Student: A glutamate on a strand of gluconokinase, our target, sits among polar and aromatic side chains of a nanobody binder.

The target sequence is: MEINRPALVVMGVSGCGKSSAAAAIAGTIGGRMIEGDSYHPPENVEKMRNGIPLNDEDRAGWLERLAGVLADGVAAGEIPVLACSALKARYRDVLRSRTPGLGFVFLELTREAAFERVGHRPGHYMPSSLVDSQFAALEPPVEEDGVLTVDATRPLADIVTDVRDWLSRGI

The starting binder is: QLQLVESGGGLVQAGGSMRLSCAASGFSNINYMGWHRQAPGKQRELVAKIYHDFPNADDSVKGRFTISRDNTKNTVYLQMNSLKVEDTAVYYCAAYVRERYKNPLYWGQGTQVTVSS

Backbone model:
């Protein structure tokens, strides 16, 4: 499959299906799925388990590490597909800093759908009480290049089809 | 046609209050509305946004400015309290609806806010 992006980030609030979508997209395009939450330091993991929101300082080292993981994968000839909330524009800028042309898939979700989905997700660090804080923090990627926005409530196969179609187009 | 019309700007004394309004027309659904400002010689900066029903104010104005939305209309408000001379700027309303391959902002013409000492 010919694609016009060296790597992708699948972004959105908790409950939007980032990990499932990233895995499905990676499988379809011959890429490698990367679970961004696996790269948090232990103090961030503890905050999330206790329902405490992470701040910008908590995320700084984590985001720099993820930017490196993306760049290393691209340098190795892989197509990284990273699952990462990436809620603020400055977080997305850190991820882009080492990978020119990095694409983002924004899985857009209502608060109600996010709240319901978060309660049923095994192994995630975010209790449902933090959904509202994520929506308050979210800076939708308005006027950002290389972003596809999709309705996260659509069937996963349809989301993957939209991503494949987007990747085959020129910007 | 898509339009954003700001109103409520003008001259106010430092320490005073002012409420800006932005009416959106021609949009079928709006996920995001916000207020930006551009002071003389500075770049345009986000002041406050509302995404669906979640308001957020930039740290520079937190506690003084509040964004709100009329649920029955595509109208957003910016309540500005404890105004300072450095809040003097042109204030622009912005909005977008989801587009498949782009997330453009639509802009109003701006309204001048001048805070005098």
């Amino acid at each position: 499959m010919e694609i016009n992006r060296p790597a992708l980030v699948v972004m959105g609030v908790s409950g939007c299906g980032k990990s499932s979508a990233a895995a499905a997209i990676a499988g379809t395009i011959g890429g490698r799925m990367i679970e961004g939450d696996s790269y948090h330091p232990p103090e961030n993991v503890e905050k999330m388990r206790n329902g405490i929101p992470l701040n910008d300082e908590d995320r700084a080292g984590w985001l720099e590490r993820l930017a490196g993981v993306l760049a290393d994968g691209v340098a190795a000839g892989e197509i990284p597909v990273l699952a990462c909330s990436a809620l603020k524009a400055r977080y997305r800028d850190v991820l882009r800093s080492r990978t020119p042309g990095l694409g983002f898939v924004f899985l857009e979700l209502t608060r109600e759908a996010a709240f319901e989905r978060v309660g049923h997700r095994p192994g995630h660090y975010m209790p449902s009480s933090l959904v509202d804080s994520q929506f308050a923090a979210l800076e939708p990627p308005v006027e950002e290049d290389g972003v596809l926005t999709v309705d996260a409530t659509r069937p996963l196969a349809d989301i993957v089809t939209d991503v494949r179609d987007w990747l085959s187009r020129g910007i | 046609q898509l339009q954003l019309v700001e109103s409520g700007g003008g001259l106010v004394q430092a320490g005073g209050s002012m409420r800006l309004s932005c009416a959106a027309s021609g949009f079928s659904n709006i996920n995001y509305m916000g207020w930006h400002r551009q002071a003389p010689g500075k770049q345009r900066e986000l002041v406050a946004k509302i995404y669906h029903d979640f308001p957020n104010a930039d740290d520079s104005v937190k506690g003084r400015f509040t964004i709100s939305r009329d649920n029955t209309k595509n109208t957003v408000y910016l309540q500005m309290n404890s105004l300072k001379v450095e809040d003097t700027a042109v204030y622009y309303c912005a909005a977008y609806v989801r587009e498949r391959y782009k997330n453009p902002l639509y802009w109003g013409q701006g309204t001048q806010v001048t805070v005098s000492s």

How do they meet?

Tutor: Structures and outcomes here are both computed, with each effect resting on how a prediction model rates the interface. Numbering runs sequentially along each chain, without an antibody scheme.

That glutamate is target E108. It takes hydrogen bonds from binder N31 in CDR1 and Y51 in CDR2, and forms a salt bridge with R98 in CDR3. Y51 also lies against target F135, L138 and P140. CDR3 follows the target loop around V142 and E143 and reaches out to W166 and R169. This design is our first reference, the best so far, on which replacements are made.

Student: What happens in the first trial, H52F/Y101F/P104A?

Tutor: It scores above the start and becomes the reference. In CDR2, H52 only grazes the target, whereas F52 rests against target E108, L109 and T110. In CDR3, F101 lacks the tyrosine's hydrogen bond to target R169 but still lies against it and W166. A104 gives up the proline's faint contact with target E143. Fuller packing at 52 may explain the gain, though no replacement is isolated.

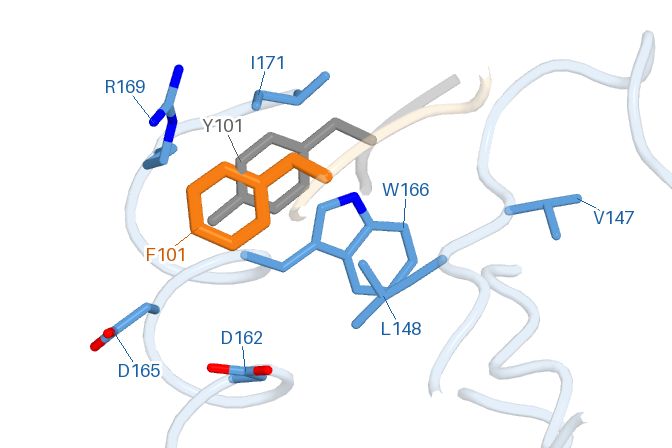
Binder Y101F near target W166 and R169, with the old side chain gray, the new one orange and target residues blue. Throughout, dashed lines are the polar contacts of just the one model drawn; the text goes by what most predictions agree on, which may be fewer bonds.

Student: How does S28T/F54V/Y96A/R98K compare?

Tutor: It comes out about level, so the reference stays. In CDR2, V54 keeps target F135 but loses R111 and D132. In CDR3, A96 keeps target V142 but loses E143, while K98 preserves the salt bridge to E108. Binder position 28 has no lasting contact either way. The large rings at 54 and 96 appear dispensable in this combination.

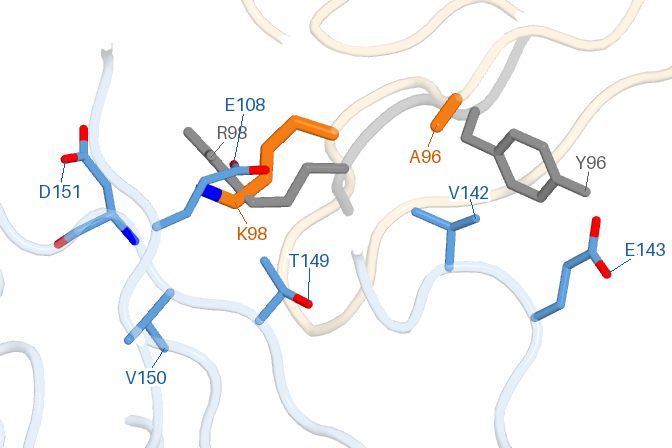
Binder R98K/Y96A with target E108, V142, E143 and T149.

Student: And S28P/F54V/K102P?

Tutor: That trial scores below the reference. Neither proline makes a lasting target contact, nor do the residues they replace. V54 merely brushes target R111, where F54 covers R111, D132 and F135. Binder Y51 also loses target F135, and binder Y96 trades its hydrogen bond to E143 for one to T149. Thinner packing around F135 may contribute.

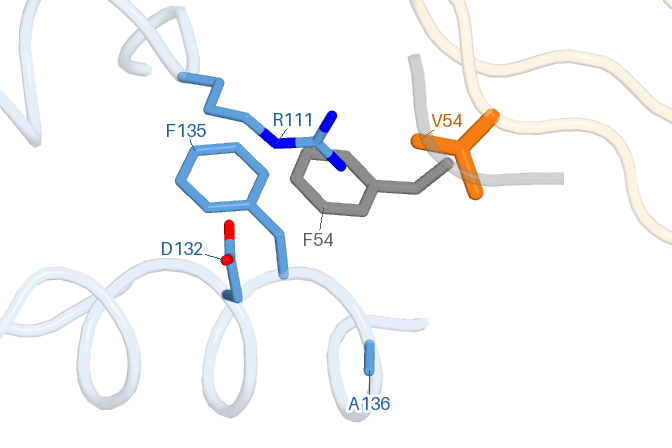
Binder F54V beside target R111, D132 and F135.

Student: What about Y51V/F54V/Y96M/R98Y?

Tutor: It falls far behind in the prediction. The binder has no reliable placement, so its new contacts cannot be read. The replacements remove Y51's ring and hydroxyl and R98's charge, all directed at target E108, along with Y96's hydroxyl at target E143. Any of these losses could matter.

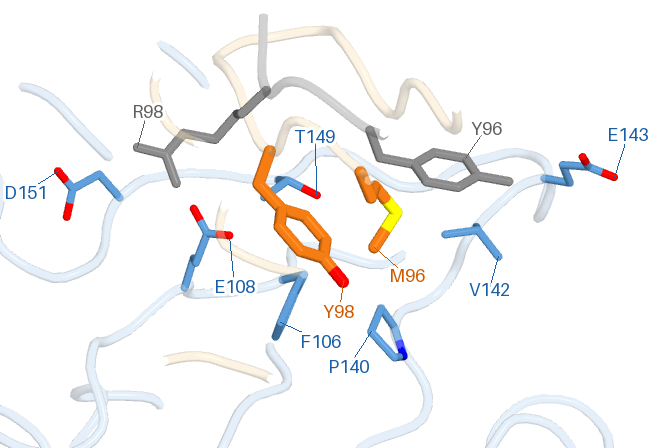
Binder R98Y/Y96M near target E108, V142 and E143.

Student: What does F54V/K102P do with S28 left alone?

Tutor: The modelled interaction gets weaker. Again V54 only skims target R111, binder Y51 leaves target F135, and binder Y96 switches from target E143 to T149. The earlier setback therefore does not require S28P. Since V54 also appears in a level trial, the proline at 102, or its pairing with valine, may be responsible.

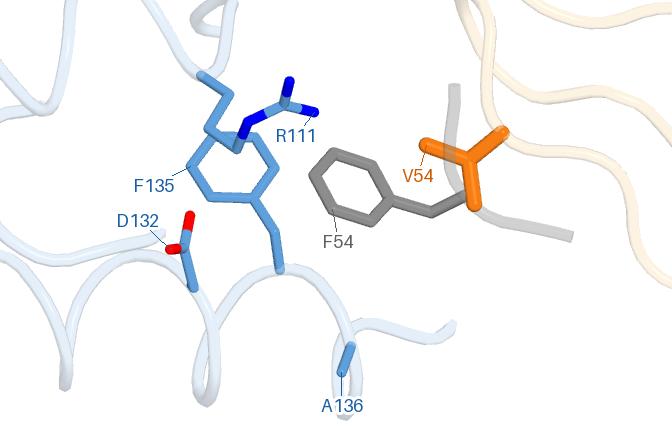
Binder F54V with target R111, F135 and A136.

Student: How does Y32S/F52L/Y96R/R98W fare?

Tutor: The calculation strongly disfavors it and finds no dependable arrangement. In the reference, binder Y32 and Y96 lie against target V142, F52 covers target E108 to T110, and R98 pairs with E108. Replacing those rings and that salt bridge together plausibly removes too much support.

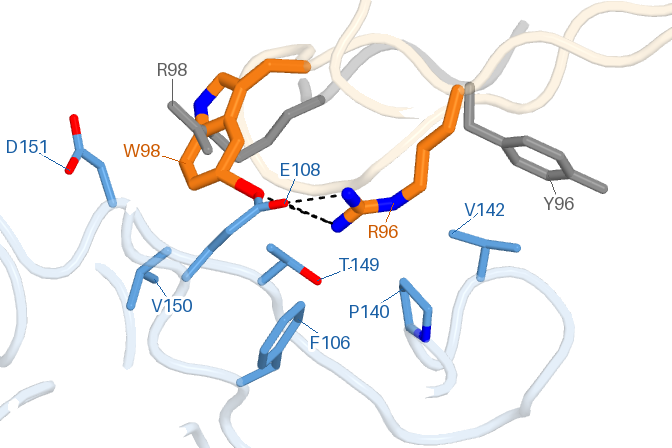
Binder R98W/Y96R near target E108, V142 and T149.

Student: And Y51K/F52L, both in CDR2?

Tutor: It scores far below the reference, with no trustworthy pose. Lysine could in principle pair with target E108, but it lacks the flat ring that Y51 lays against target F135, L138 and P140. Leucine removes the neighboring ring too. This suggests that a complementary charge cannot stand in for aromatic packing here.

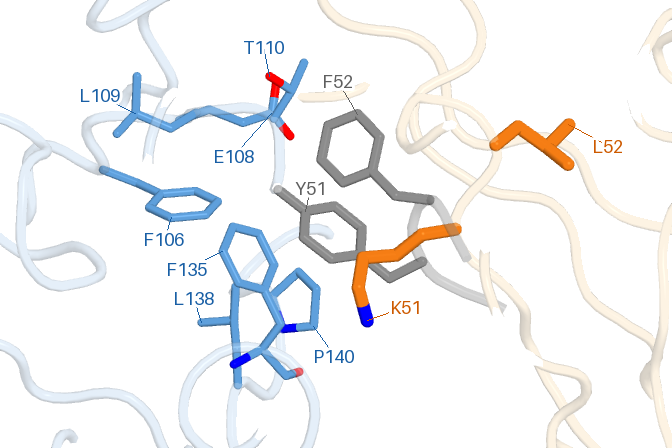
Binder Y51K/F52L, laid onto the earlier design's pose, with target E108, T110, F135 and P140.

Student: What comes of Y51W/F101Y?

Tutor: The modelled interaction gets much weaker, and the binder's position is uncertain. Y101 is already accommodated in the starting design, so suspicion falls on W51. Tryptophan is aromatic but bulkier than tyrosine, and it has no hydroxyl to offer target E108.

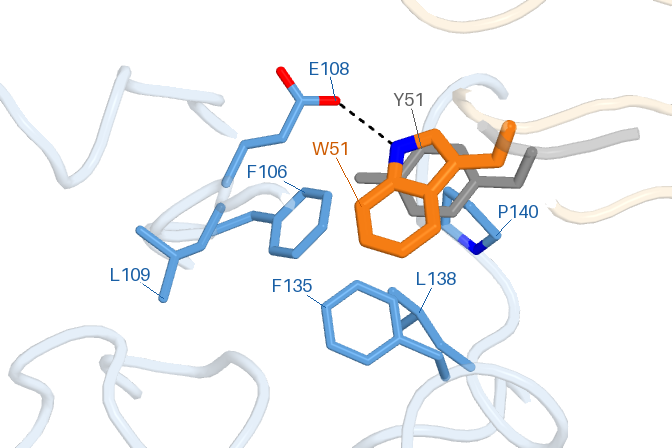
Binder Y51W among target F106, E108, L138 and P140.

Student: What about F52S/F101P?

Tutor: This trial comes out far behind, without a credible pose to inspect. Serine removes the ring lying on target E108 to T110, and proline removes the one against target W166 and R169 while constraining the CDR3 backbone. Lost packing or an altered loop shape could each be the cause.

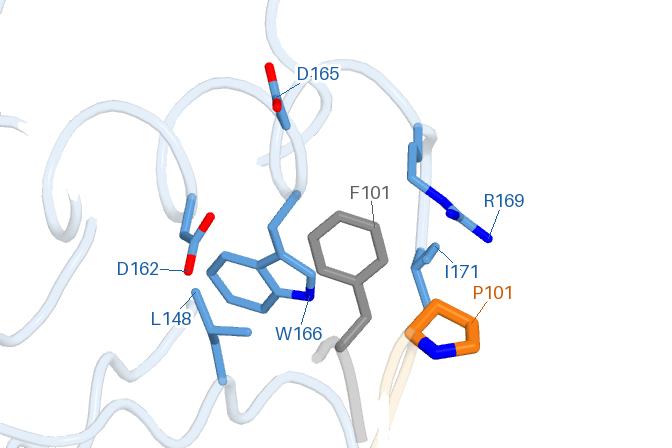
Binder F101P, laid onto the earlier design's pose, near target D165, W166 and R169.

Student: And F54L/Y96H?

Tutor: The prediction is essentially unchanged, and the reference stays. L54 retains target R111 and F135 while losing D132. H96 does what the tyrosine does, touching target V142 and hydrogen bonding to E143. Binder D53 gains a salt bridge to target R111, with no evident net benefit.

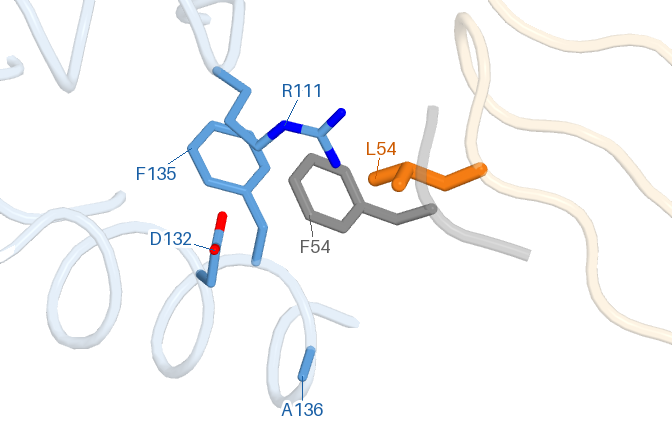
Binder F54L beside target R111, D132 and F135.

Student: How does N31R/M33Y/Y96A/E99L do?

Tutor: It comes out ahead in the prediction and is the new reference. In CDR1, R31 turns a hydrogen bond with target E108 into a salt bridge with added packing. A96 loses target E143, but binder Y32 and H36 now hydrogen bond to it, and Y51 gains target F106. Positions 33 and 99 have no persistent contact before or after. Adding a positive charge and removing a negative one may suit this acidic site, though the shares cannot be separated.

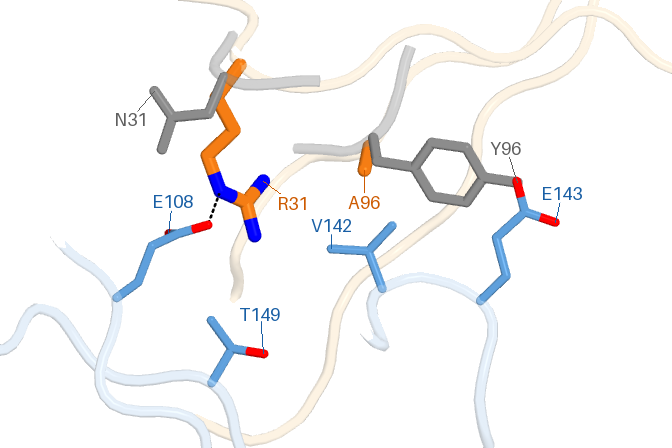
Binder N31R/Y96A with target E108, V142 and E143.

Student: What does F54V/K102P do on this reference?

Tutor: Here the calculation favors it, and it is carried forward. V54 keeps target F135 and loses R111, while P102, unlike the lysine, lightly touches target E143. The binder also shifts, bringing L99 against target F106, P140 and P141. It gives up R98's salt bridge to target E108 and the Y32 and H36 bonds to E143.

The same pair is disfavored earlier, when position 99 is still glutamate. Perhaps proline shapes CDR3 in a way that pays off once a leucine is available for that nonpolar patch.

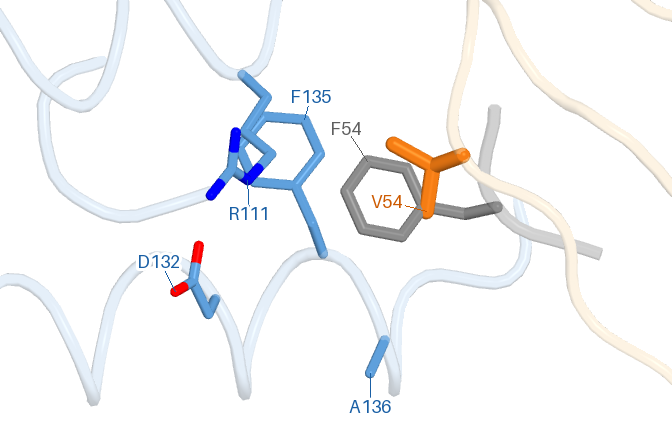
Binder F54V near target R111 and F135.

Student: What about F101Y/P102K/A104V?

Tutor: It scores below the reference. The pose moves, and binder residue 101 leaves target E143, E144 and D145 for D165, W166 and R169, hydrogen bonding to R169. K102 just reaches target V147, and V104 only grazes V142, where alanine sits against V142 and E143. Binder L99 loses target F106, P140 and P141, which may outweigh the new bond.

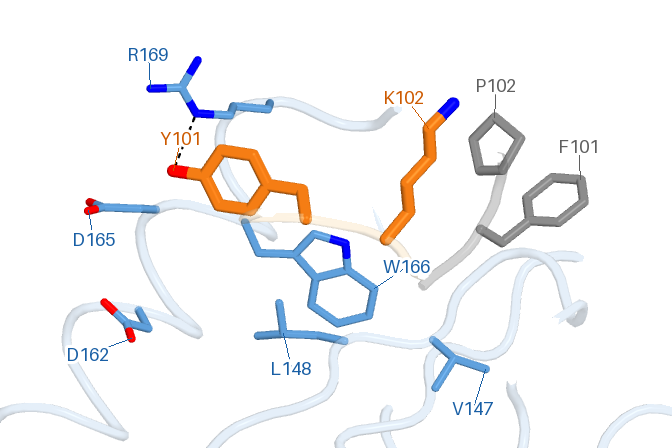
Binder F101Y/P102K near target V147, W166 and R169, with the old binder laid onto the new pose.

Student: And F52H/L99V/R100Y?

Tutor: The modelled interaction becomes far weaker. In a shifted pose, V99 keeps only target T149 from the leucine's patch. Y100 loses the backbone-to-backbone hydrogen bond that R100 makes with target V142. H52 gains a hydrogen bond to target E108, apparently too little to compensate. Valine may be too short for the patch, though it is not tried alone.

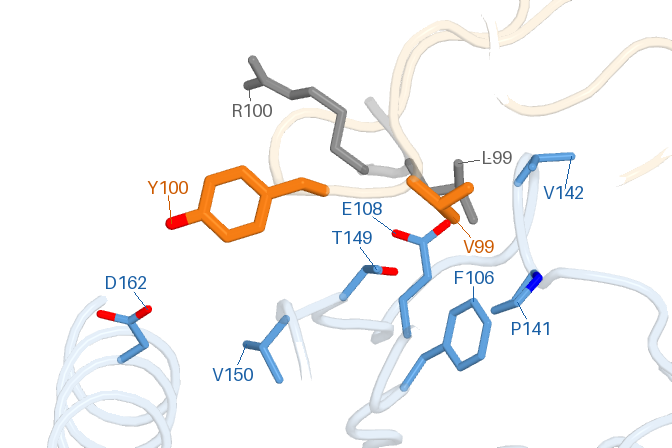
Binder L99V/R100Y with target F106, P141, V142 and T149.

Student: How does Y32F/Y51L/A104S compare?

Tutor: It lands far below the reference. L51 still touches target L138 and P140 and picks up F135, but loses F106 and E108, hydrogen bond included. F32 loses target V142, and S104 loses E143. Binder R31 also stops packing against target E108. Nonpolar bulk alone seems insufficient at 51.

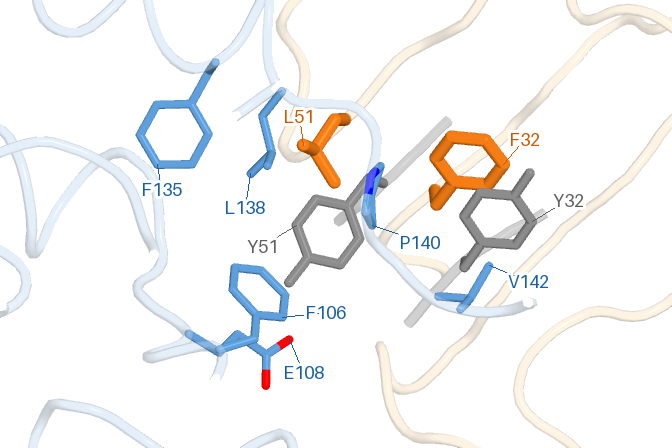
Binder Y51L/Y32F among target F106, E108, P140 and V142.

Student: What happens with Y51F/F52Y/F101Y/P102I?

Tutor: It is heavily disfavored by the calculation. F51 keeps the ring's packing but cannot hydrogen bond to target E108, which Y52 now does instead. The pose changes: Y101 moves over to target W166 and R169, I102 brushes V147, and binder L99 leaves target F106, P140 and P141. Either the relocated hydroxyl or the CDR3 rearrangement could account for the drop.

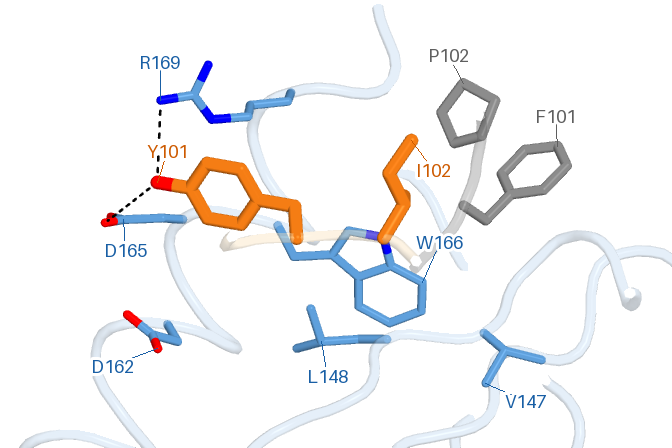
Binder F101Y/P102I near target V147, D165, W166 and R169, with the old binder laid onto the new pose.

Student: And Y32F/Y51F/R100H/A104V?

Tutor: It trails far behind in the prediction, and no placement is reliable. F32 and F51 keep their rings but lack hydroxyls, including the one bonded to target E108. The other replacements alter residues that lie along target V142. The missing Y51 hydroxyl is a reasonable suspect, but there are no new contacts to confirm it.

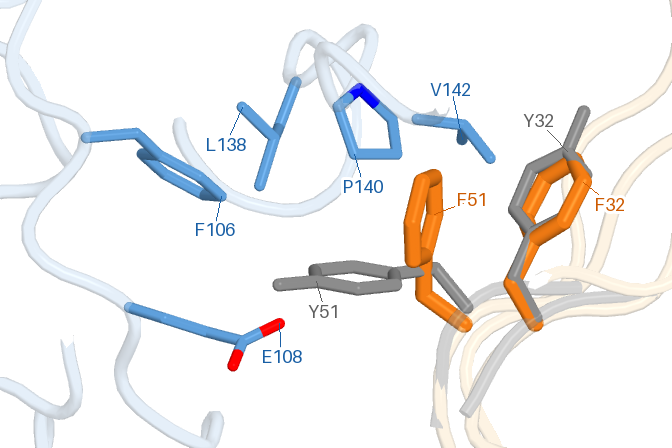
Binder Y51F/Y32F, laid onto the earlier design's pose, with target E108, P140 and V142.

Student: What does P102G/N103S/A104K do?

Tutor: It scores far below the reference. S103 loses the hydrogen bond from N103's backbone to target E143, K104 loses the alanine's contacts with V142 and E143, and G102 only skims target V147. As the binder shifts, L99 again leaves target F106, P140 and P141. Flexible glycine and bulky lysine may both unsettle this closely fitted stretch.

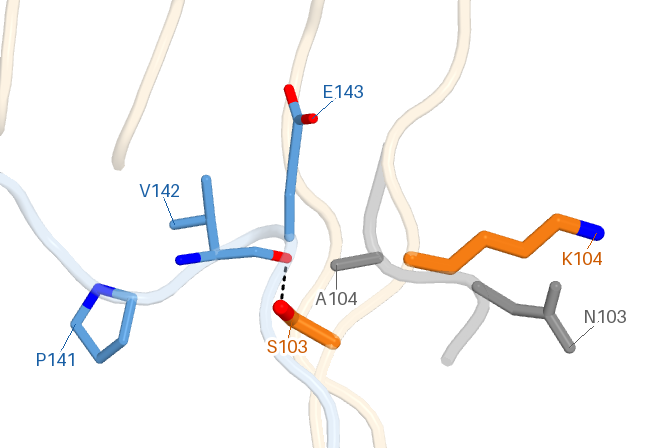
Binder N103S/A104K near target P141, V142 and E143, with the old binder laid onto the new pose.

Student: Which design is best overall?

Tutor: The one carrying N31R/M33Y/H52F/F54V/Y96A/E99L/Y101F/K102P/P104A. It scores far above the start, and its interface is predicted with confidence.

Its sequence is: QLQLVESGGGLVQAGGSMRLSCAASGFSNIRYYGWHRQAPGKQRELVAKIYFDVPNADDSVKGRFTISRDNTKNTVYLQMNSLKVEDTAVYYCAAAVRLRFPNALYWGQGTQVTVSS

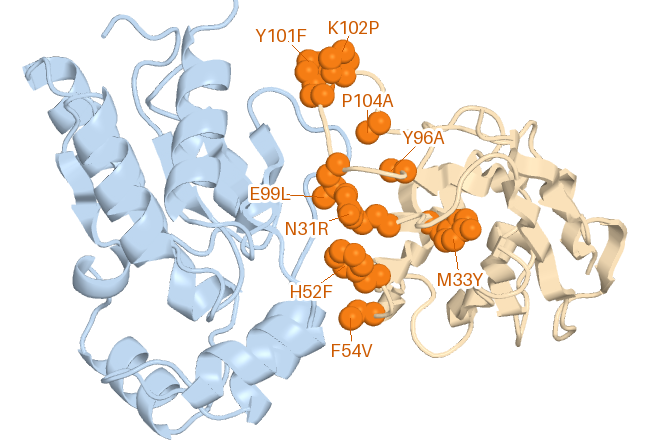
The whole final complex, with the target pale blue, the binder pale orange and side chains that differ from the start as orange spheres.

Student: So what does this target want from a binder?

Tutor: Around target E108, the predictions favor a positive side chain at binder position 31, phenylalanine at 52, and tyrosine at 51, whose hydroxyl bonds to the glutamate while its ring meets target F106, L138 and P140. Every trial replacing Y51 or F52 falls far behind, although each includes other replacements.

They also favor leucine at binder 99 against target F106, P140 and P141, with Y32 nearby on P140 and V142. CDR3 does best lying close along the target's V142 to D145 loop, with phenylalanine at 101, proline at 102, a small alanine at 104, and backbone hydrogen bonds from 100, 103 and 105. Binder positions 54 and 96 can take smaller side chains, depending on the rest of the design.

The calculation argues against changing the aromatic pair at 51 and 52, and against CDR3 replacements that draw L99 off its patch, even when they restore a hydrogen bond to target R169 or a salt bridge to E108.